# Tuning a minibinder against a DUF2489 protein

The site on the DUF2489 domain-containing protein of Methylovulum psychrotolerans posed a mixed chemical problem. Acidic side chains, which are costly to strip of water, lay near aromatic and aliphatic ones, which generally benefit from being covered. A 90-residue minibinder had to accommodate both.

Target sequence: MANEQEMSATRQRVASVAQAMLSGELAFLEGVFELAELSHDPALARHDAGLRLFVVMASELDGLPIGPARQYWSKAALLRHQPSIEAATVWARGLSAEALRNLVARFGGNGVCGLDDG

Starting binder sequence: MRFLTREEAFEVAREAYDRVSDEELERILASPPGEYRVNVTARYPGSDHEFNREISLKISRFDGETAIRVILTHKRTGQIARFAPPPHRN

All structures and outcomes here were computed, so the verdicts describe predicted interface quality and rest on no experiment. Each mutant was built from and compared with the incumbent, the best design up to that point. Substituted positions always belong to the binder.

1. The substitution was F to L at position 3, in a loop where the phenyl ring lay against target H40, D41 and P42. This mutant was dropped, as it was predicted to bind worse. It could not be placed reliably on the target, so the reason remained unclear.

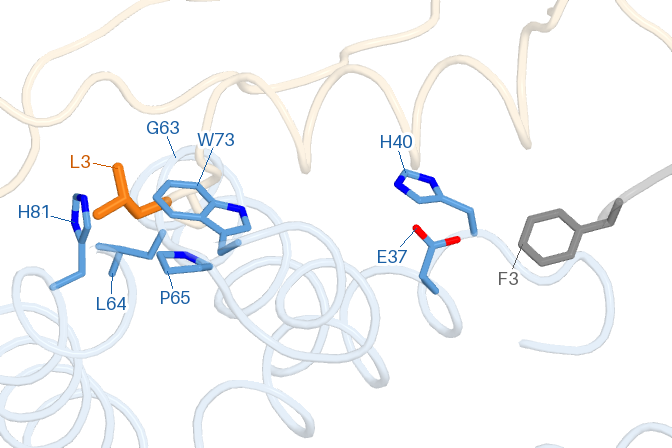
F to L at position 3, overlaid on the earlier pose, with the old side chain gray, the new one orange and target residues including E37, H40 and W73 blue. Here and below, any dashes link polar atoms that lie close in one sampled model; only those that persist from model to model count as bonds in the text.

2. R to T at position 6 replaced an arginine in the first helix that formed salt bridges with target E30 and E34 and rested against E37. The modelled effect on binding was unfavorable. No dependable pose emerged, but a short, neutral threonine was presumably a poor partner for this acidic cluster.

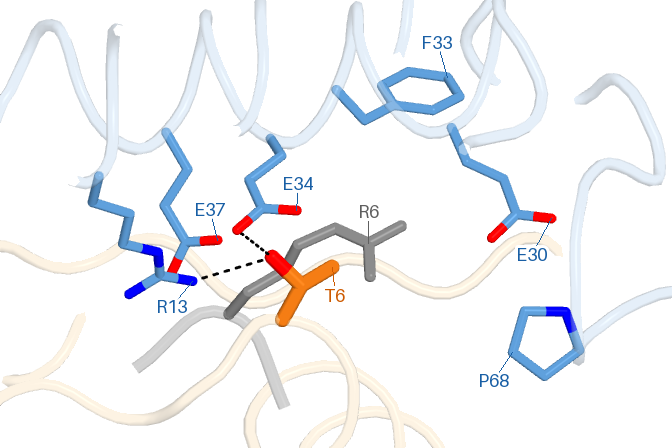
R to T at position 6, with target E30, F33, E34 and E37.

3. This mutant combined F to I at position 3 with F to L at position 83. Binder F3 had touched target H40, D41 and P42, while F83, on the fourth strand, had touched target A69 and Y72. The prediction was a probable impairment. The binding geometry was uncertain, and the blame could not be divided between the substitutions.

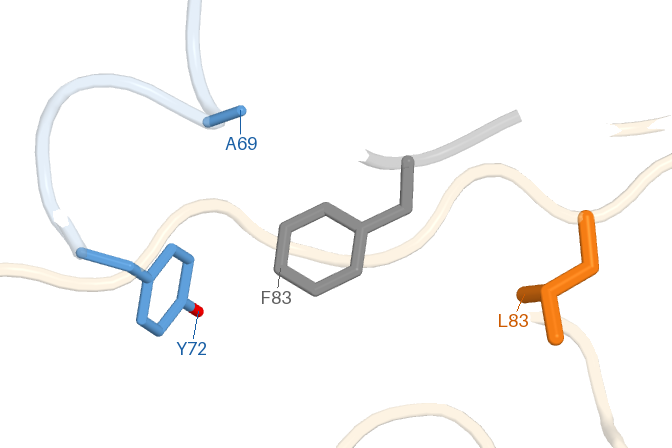
F to L at position 83, overlaid on the earlier pose, with target A69 and Y72.

4. R to Q at position 82 altered a fourth-strand residue that leaned on target F33 and paired its charge with E37 and D62. Checked in silico, it looked like a downgrade. The mutant found no convincing placement. Glutamine can form hydrogen bonds but not salt bridges, so the missing charge was a plausible cause.

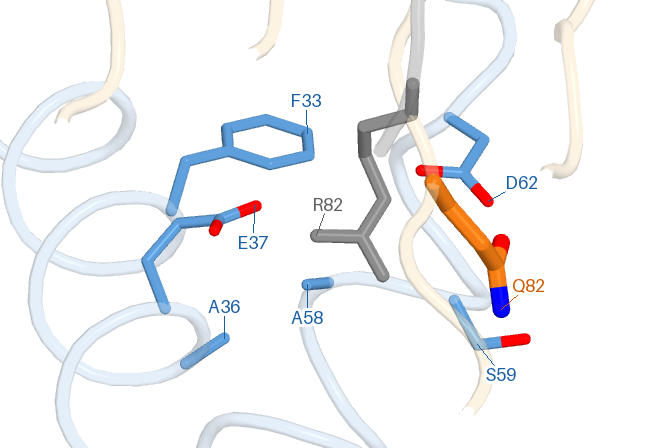
R to Q at position 82, overlaid on the earlier pose, with target F33, E37 and D62.

5. P to F at position 85 replaced a fourth-strand proline that only grazed target W73. With this substitution, predicted affinity rose sharply, and the mutant became the incumbent. The new ring settled against target A69 and Y72, which binder F83 relinquished. Binder F3 reached target E37, binder A67 reached target W73, and binder R6 traded its salt bridge with target E34 for one with E37. A larger hydrophobic side chain probably covered this nonpolar patch better, although removing proline may also have freed the backbone.

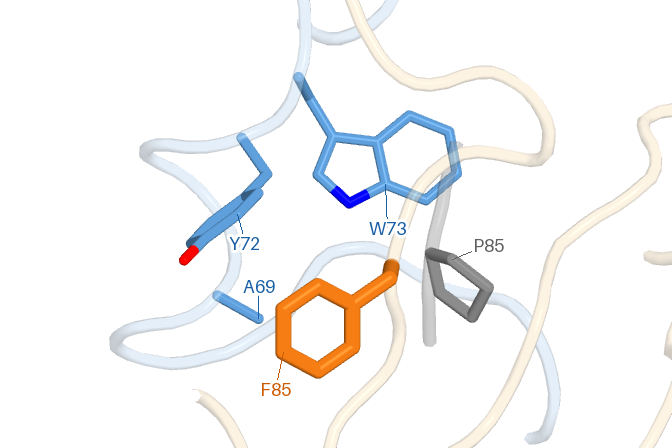
P to F at position 85, with target A69, Y72 and W73.

6. F to D at position 3 removed a ring that now contacted target E37, L38, H40, D41 and P42. The mutant was computed to bind worse and was set aside. The aspartate sat close to target D41, suggesting that charge repulsion compounded the lost packing. A new backbone hydrogen bond between binder R82 and target E37 did not compensate.

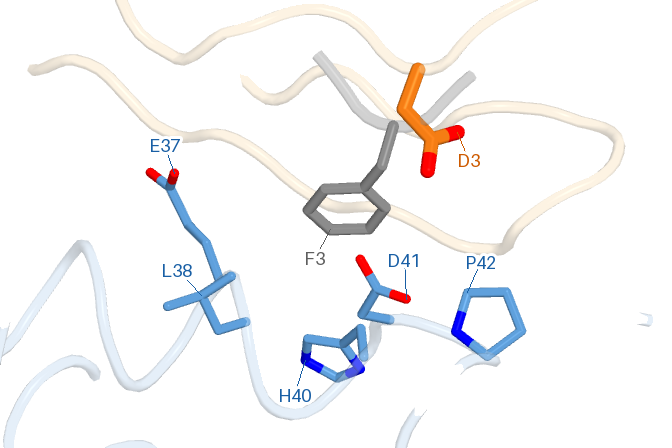
F to D at position 3, with target E37, L38, H40, D41 and P42.

7. R to N at position 6 replaced a side chain that lay along target F33 and E34 and formed salt bridges with E30 and E37. The predicted effect was strongly unfavorable. Asparagine merely skimmed target E34, E37 and P68. As with threonine, the likely trouble was a loss of both reach and positive charge.

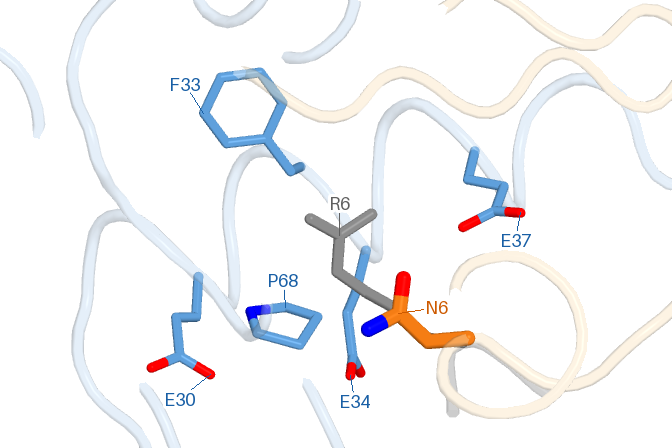
R to N at position 6, with target E30, F33, E34, E37 and P68.

8. F to I at position 85 exchanged the ring on target A69 and Y72 for a branched aliphatic group. The calculation indicated a probable wash, and the incumbent kept F85. Isoleucine still touched target Y72, while binder F83 took over target A69, among other small shifts. Hydrophobic bulk therefore seemed sufficient here, with or without a ring.

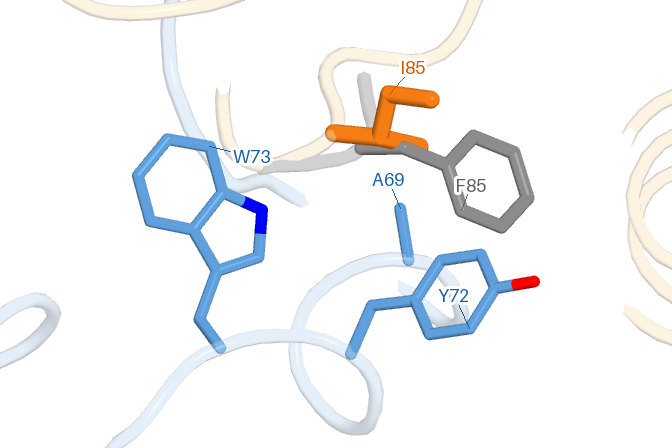
F to I at position 85, with target A69, Y72 and W73.

9. F to L at position 3 was paired with K to R at position 58. Binder F3 had covered target E37, L38, H40, D41 and P42, whereas K58, on the second strand, had no consistent partner. In silico the pair looked like an upgrade, and both substitutions entered the incumbent. Binder L3 retained target H40 and D41, and binder R58 showed no stable contact in this model. Elsewhere, binder G78 gained a backbone hydrogen bond to target H40 as binder I80 lost touch with it, and binder R82 met target F33. Leucine alone had fared worse in the starting design, but the background had since changed and arginine was never tested alone, so neither could be given the credit.

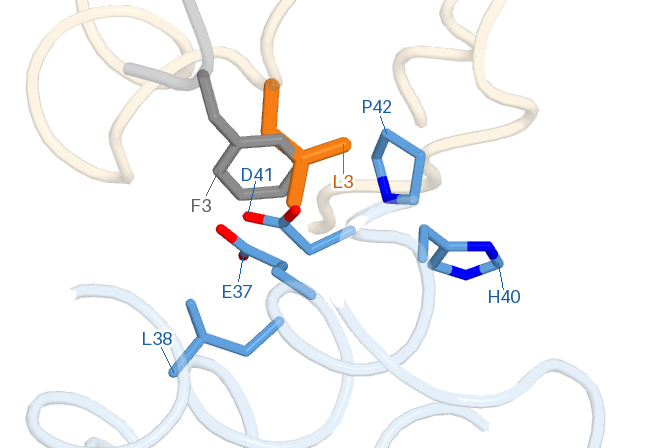
F to L at position 3, with target E37, L38, H40, D41 and P42.

10. I to R at position 59 changed a second-strand residue with no persistent target contact. Once the binder carried it, its computed affinity rose greatly, making this mutant the incumbent. The arginine also lacked a steady partner. However, binder F10 gained target Q71, binder R14 and D18 formed hydrogen bonds to target Y72, and binder F62 left target G63. An indirect adjustment of the fold or pose was possible, but local contacts did not explain the gain.

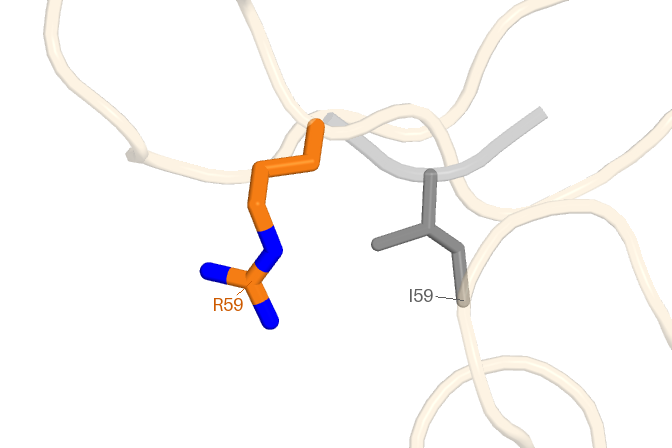
I to R at position 59, with the old binder overlaid on the new pose and no target residue near enough to draw.

11. R to Y at position 6 came with R to H at position 69. Binder R6 had touched target F33 and E34 and paired with E37, while R69, on the third strand, had paired with target D62. The mutant was discarded as a weaker predicted binder. Tyrosine contacted target E30, F33, E34 and P68 and made a backbone hydrogen bond with E37. Histidine stayed against target D62 and bonded to the backbone of G63. The lost salt bridges may have outweighed these contacts. Binder R58 also lost the hydrogen bonds it had by then formed with the backbone of target S59 and E60.

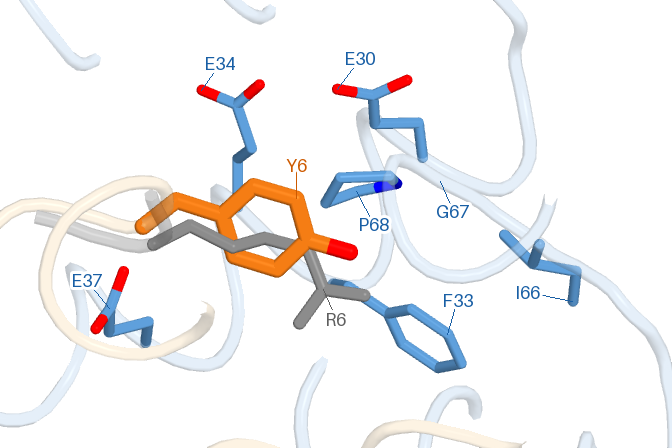
R to Y at position 6, with target E30, F33, E34, E37 and P68.

12. F to H at position 62 accompanied I to K at position 71. Binder F62, in a loop, had nestled among target L61, L64, A88 and W91, while I71, on the third strand, had only brushed target D62. Modelling pointed to a probable impairment. Histidine missed target W91, lysine found no lasting partner, and binder R58 lost target G63. A smaller, more polar ring probably suited this hydrophobic patch less well, though the lysine may have contributed.

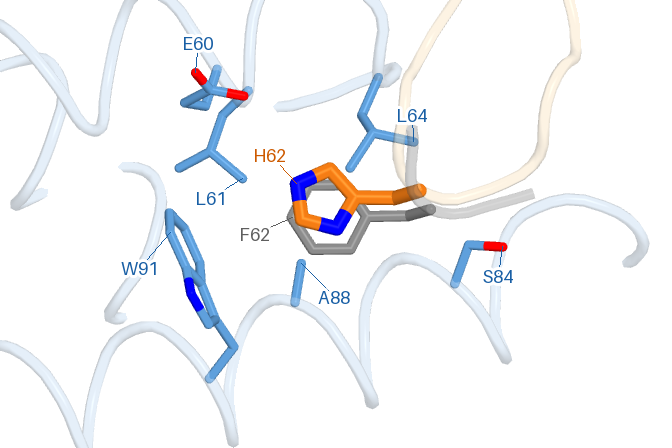
F to H at position 62, with target L61, L64, A88 and W91.

13. A to L at position 81 enlarged a fourth-strand residue resting on target E37. Checked computationally, it looked like a wash and was not retained. Leucine touched the same glutamate, while binder L3 lost target L38 and binder R6 lost target E34. The extra bulk apparently found nothing useful to cover.

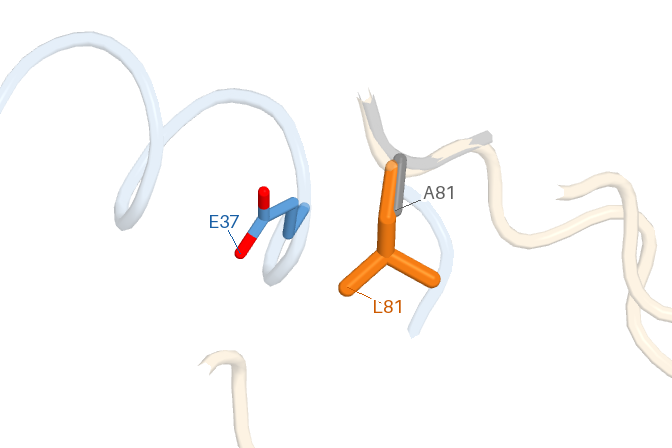
A to L at position 81, with target E37.

14. E to K at position 7 reversed a charge on the first helix, at a residue with no regular target contact. Predicted affinity held steady, and the incumbent stayed. Lysine did not engage the target either, suggesting that positive charge near an acidic surface was not automatically useful.

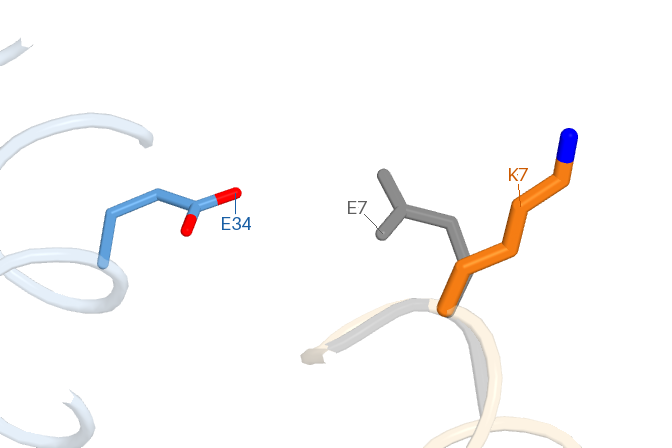
E to K at position 7, with target E34.

15. F to Y at position 10 was combined with F to R at position 62. Binder F10, on the first helix, had covered target P68, A69, Q71 and Y72, and binder F62 had met target L61, L64, A88 and W91. With both substitutions, expected affinity fell. Tyrosine lost target Q71 and Y72, arginine lost target L64, and binder Q79 slipped off target H40. Added polarity at either position could have disturbed the packing.

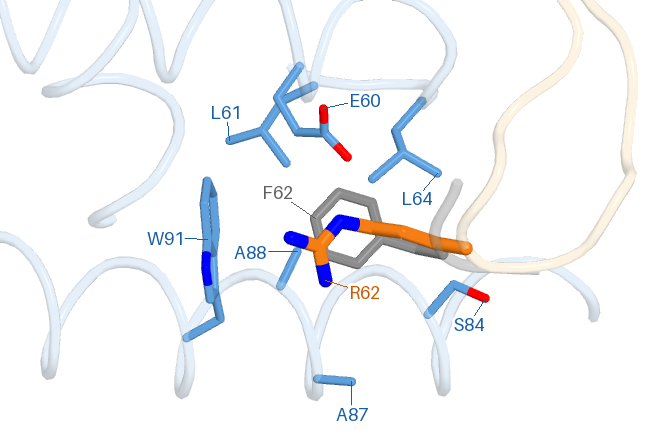
F to R at position 62, with target L61, L64, A88 and W91.

16. A to L at position 67 came with I to H at position 80. Binder A67, on the third strand, had touched target G63 and W73, and I80, on the fourth, had touched target H40. The mutant was predicted to bind worse and was dropped. Both new residues kept those partners, but binder R58 and A84 lost target G63. Leucine may have crowded a close fit, although its effect was not isolated.

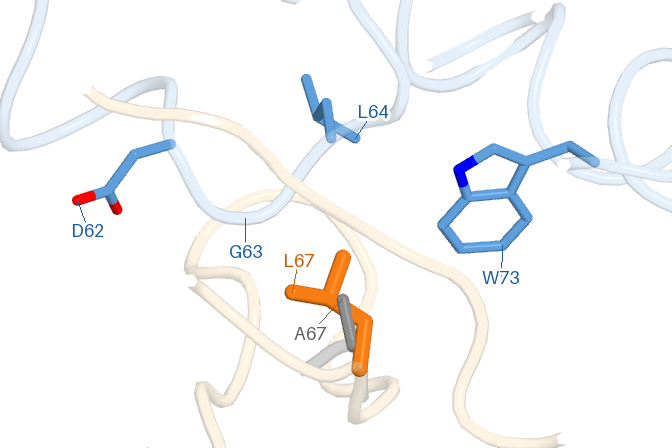
A to L at position 67, with target D62, G63, L64 and W73.

17. S to I at position 60 was paired with Q to N at position 79. Binder S60, on the second strand, had sat against target G63, and Q79, on the fourth, against target H40. The computed effect was strongly unfavorable. Isoleucine contacted target D62 and G63, while asparagine scarcely reached H40. Among other shifts, binder R14 and R58 lost hydrogen bonds to target Y72 and S59, respectively. Nonpolar bulk beside an aspartate, the shortened amide, or both may have unsettled the interface.

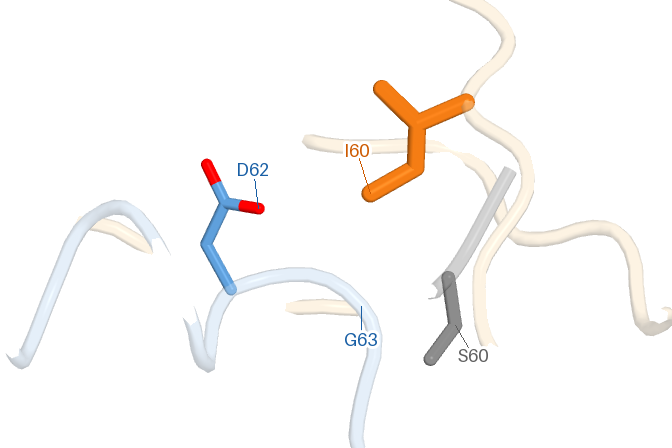
S to I at position 60, with the old binder overlaid on the new pose, beside target D62 and G63.

The best design was mutant 10, predicted to bind far better than the start and modelled with a confident interface. It carried F to L at position 3, K to R at position 58, I to R at position 59 and P to F at position 85.

Final binder sequence: MRLLTREEAFEVAREAYDRVSDEELERILASPPGEYRVNVTARYPGSDHEFNREISLRRSRFDGETAIRVILTHKRTGQIARFAFPPHRN

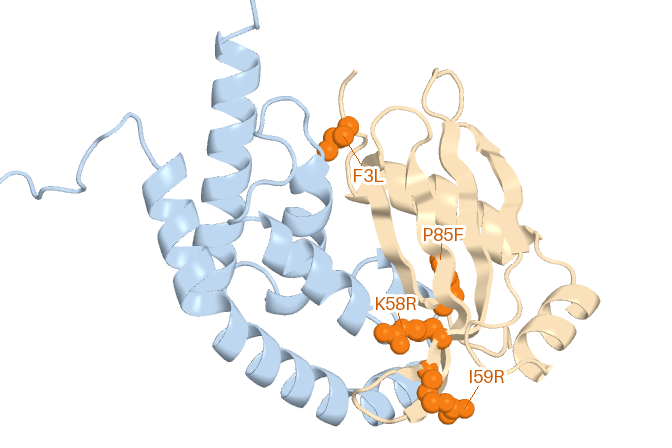
The final complex, with the target pale blue, the binder pale orange and the side chains that differ from the start as orange spheres.

The predictions favored long, positive side chains facing the target's acids. In the final model, binder R6 paired with target E37, and binder R58, R69 and R82 gathered around target D62. Single substitutions supported this most directly at positions 6 and 82. Arginine was also strongly favored at position 59, for reasons its contacts left unexplained.

On the nonpolar patches, the predictions favored hydrophobic cover, most clearly phenylalanine or isoleucine at position 85 against target Y72. Paired substitutions gave more tentative support for keeping binder F10 near target P68 and Y72, binder F62 against target L61, L64 and W91, and the binder's small S60 and A67 beside target G63. The changes to avoid, as modelled, were an acid at position 3 near target D41, shorter neutral replacements for binder R6 or R82 and, less certainly, polarity at position 62 or bulk at positions 60 and 67.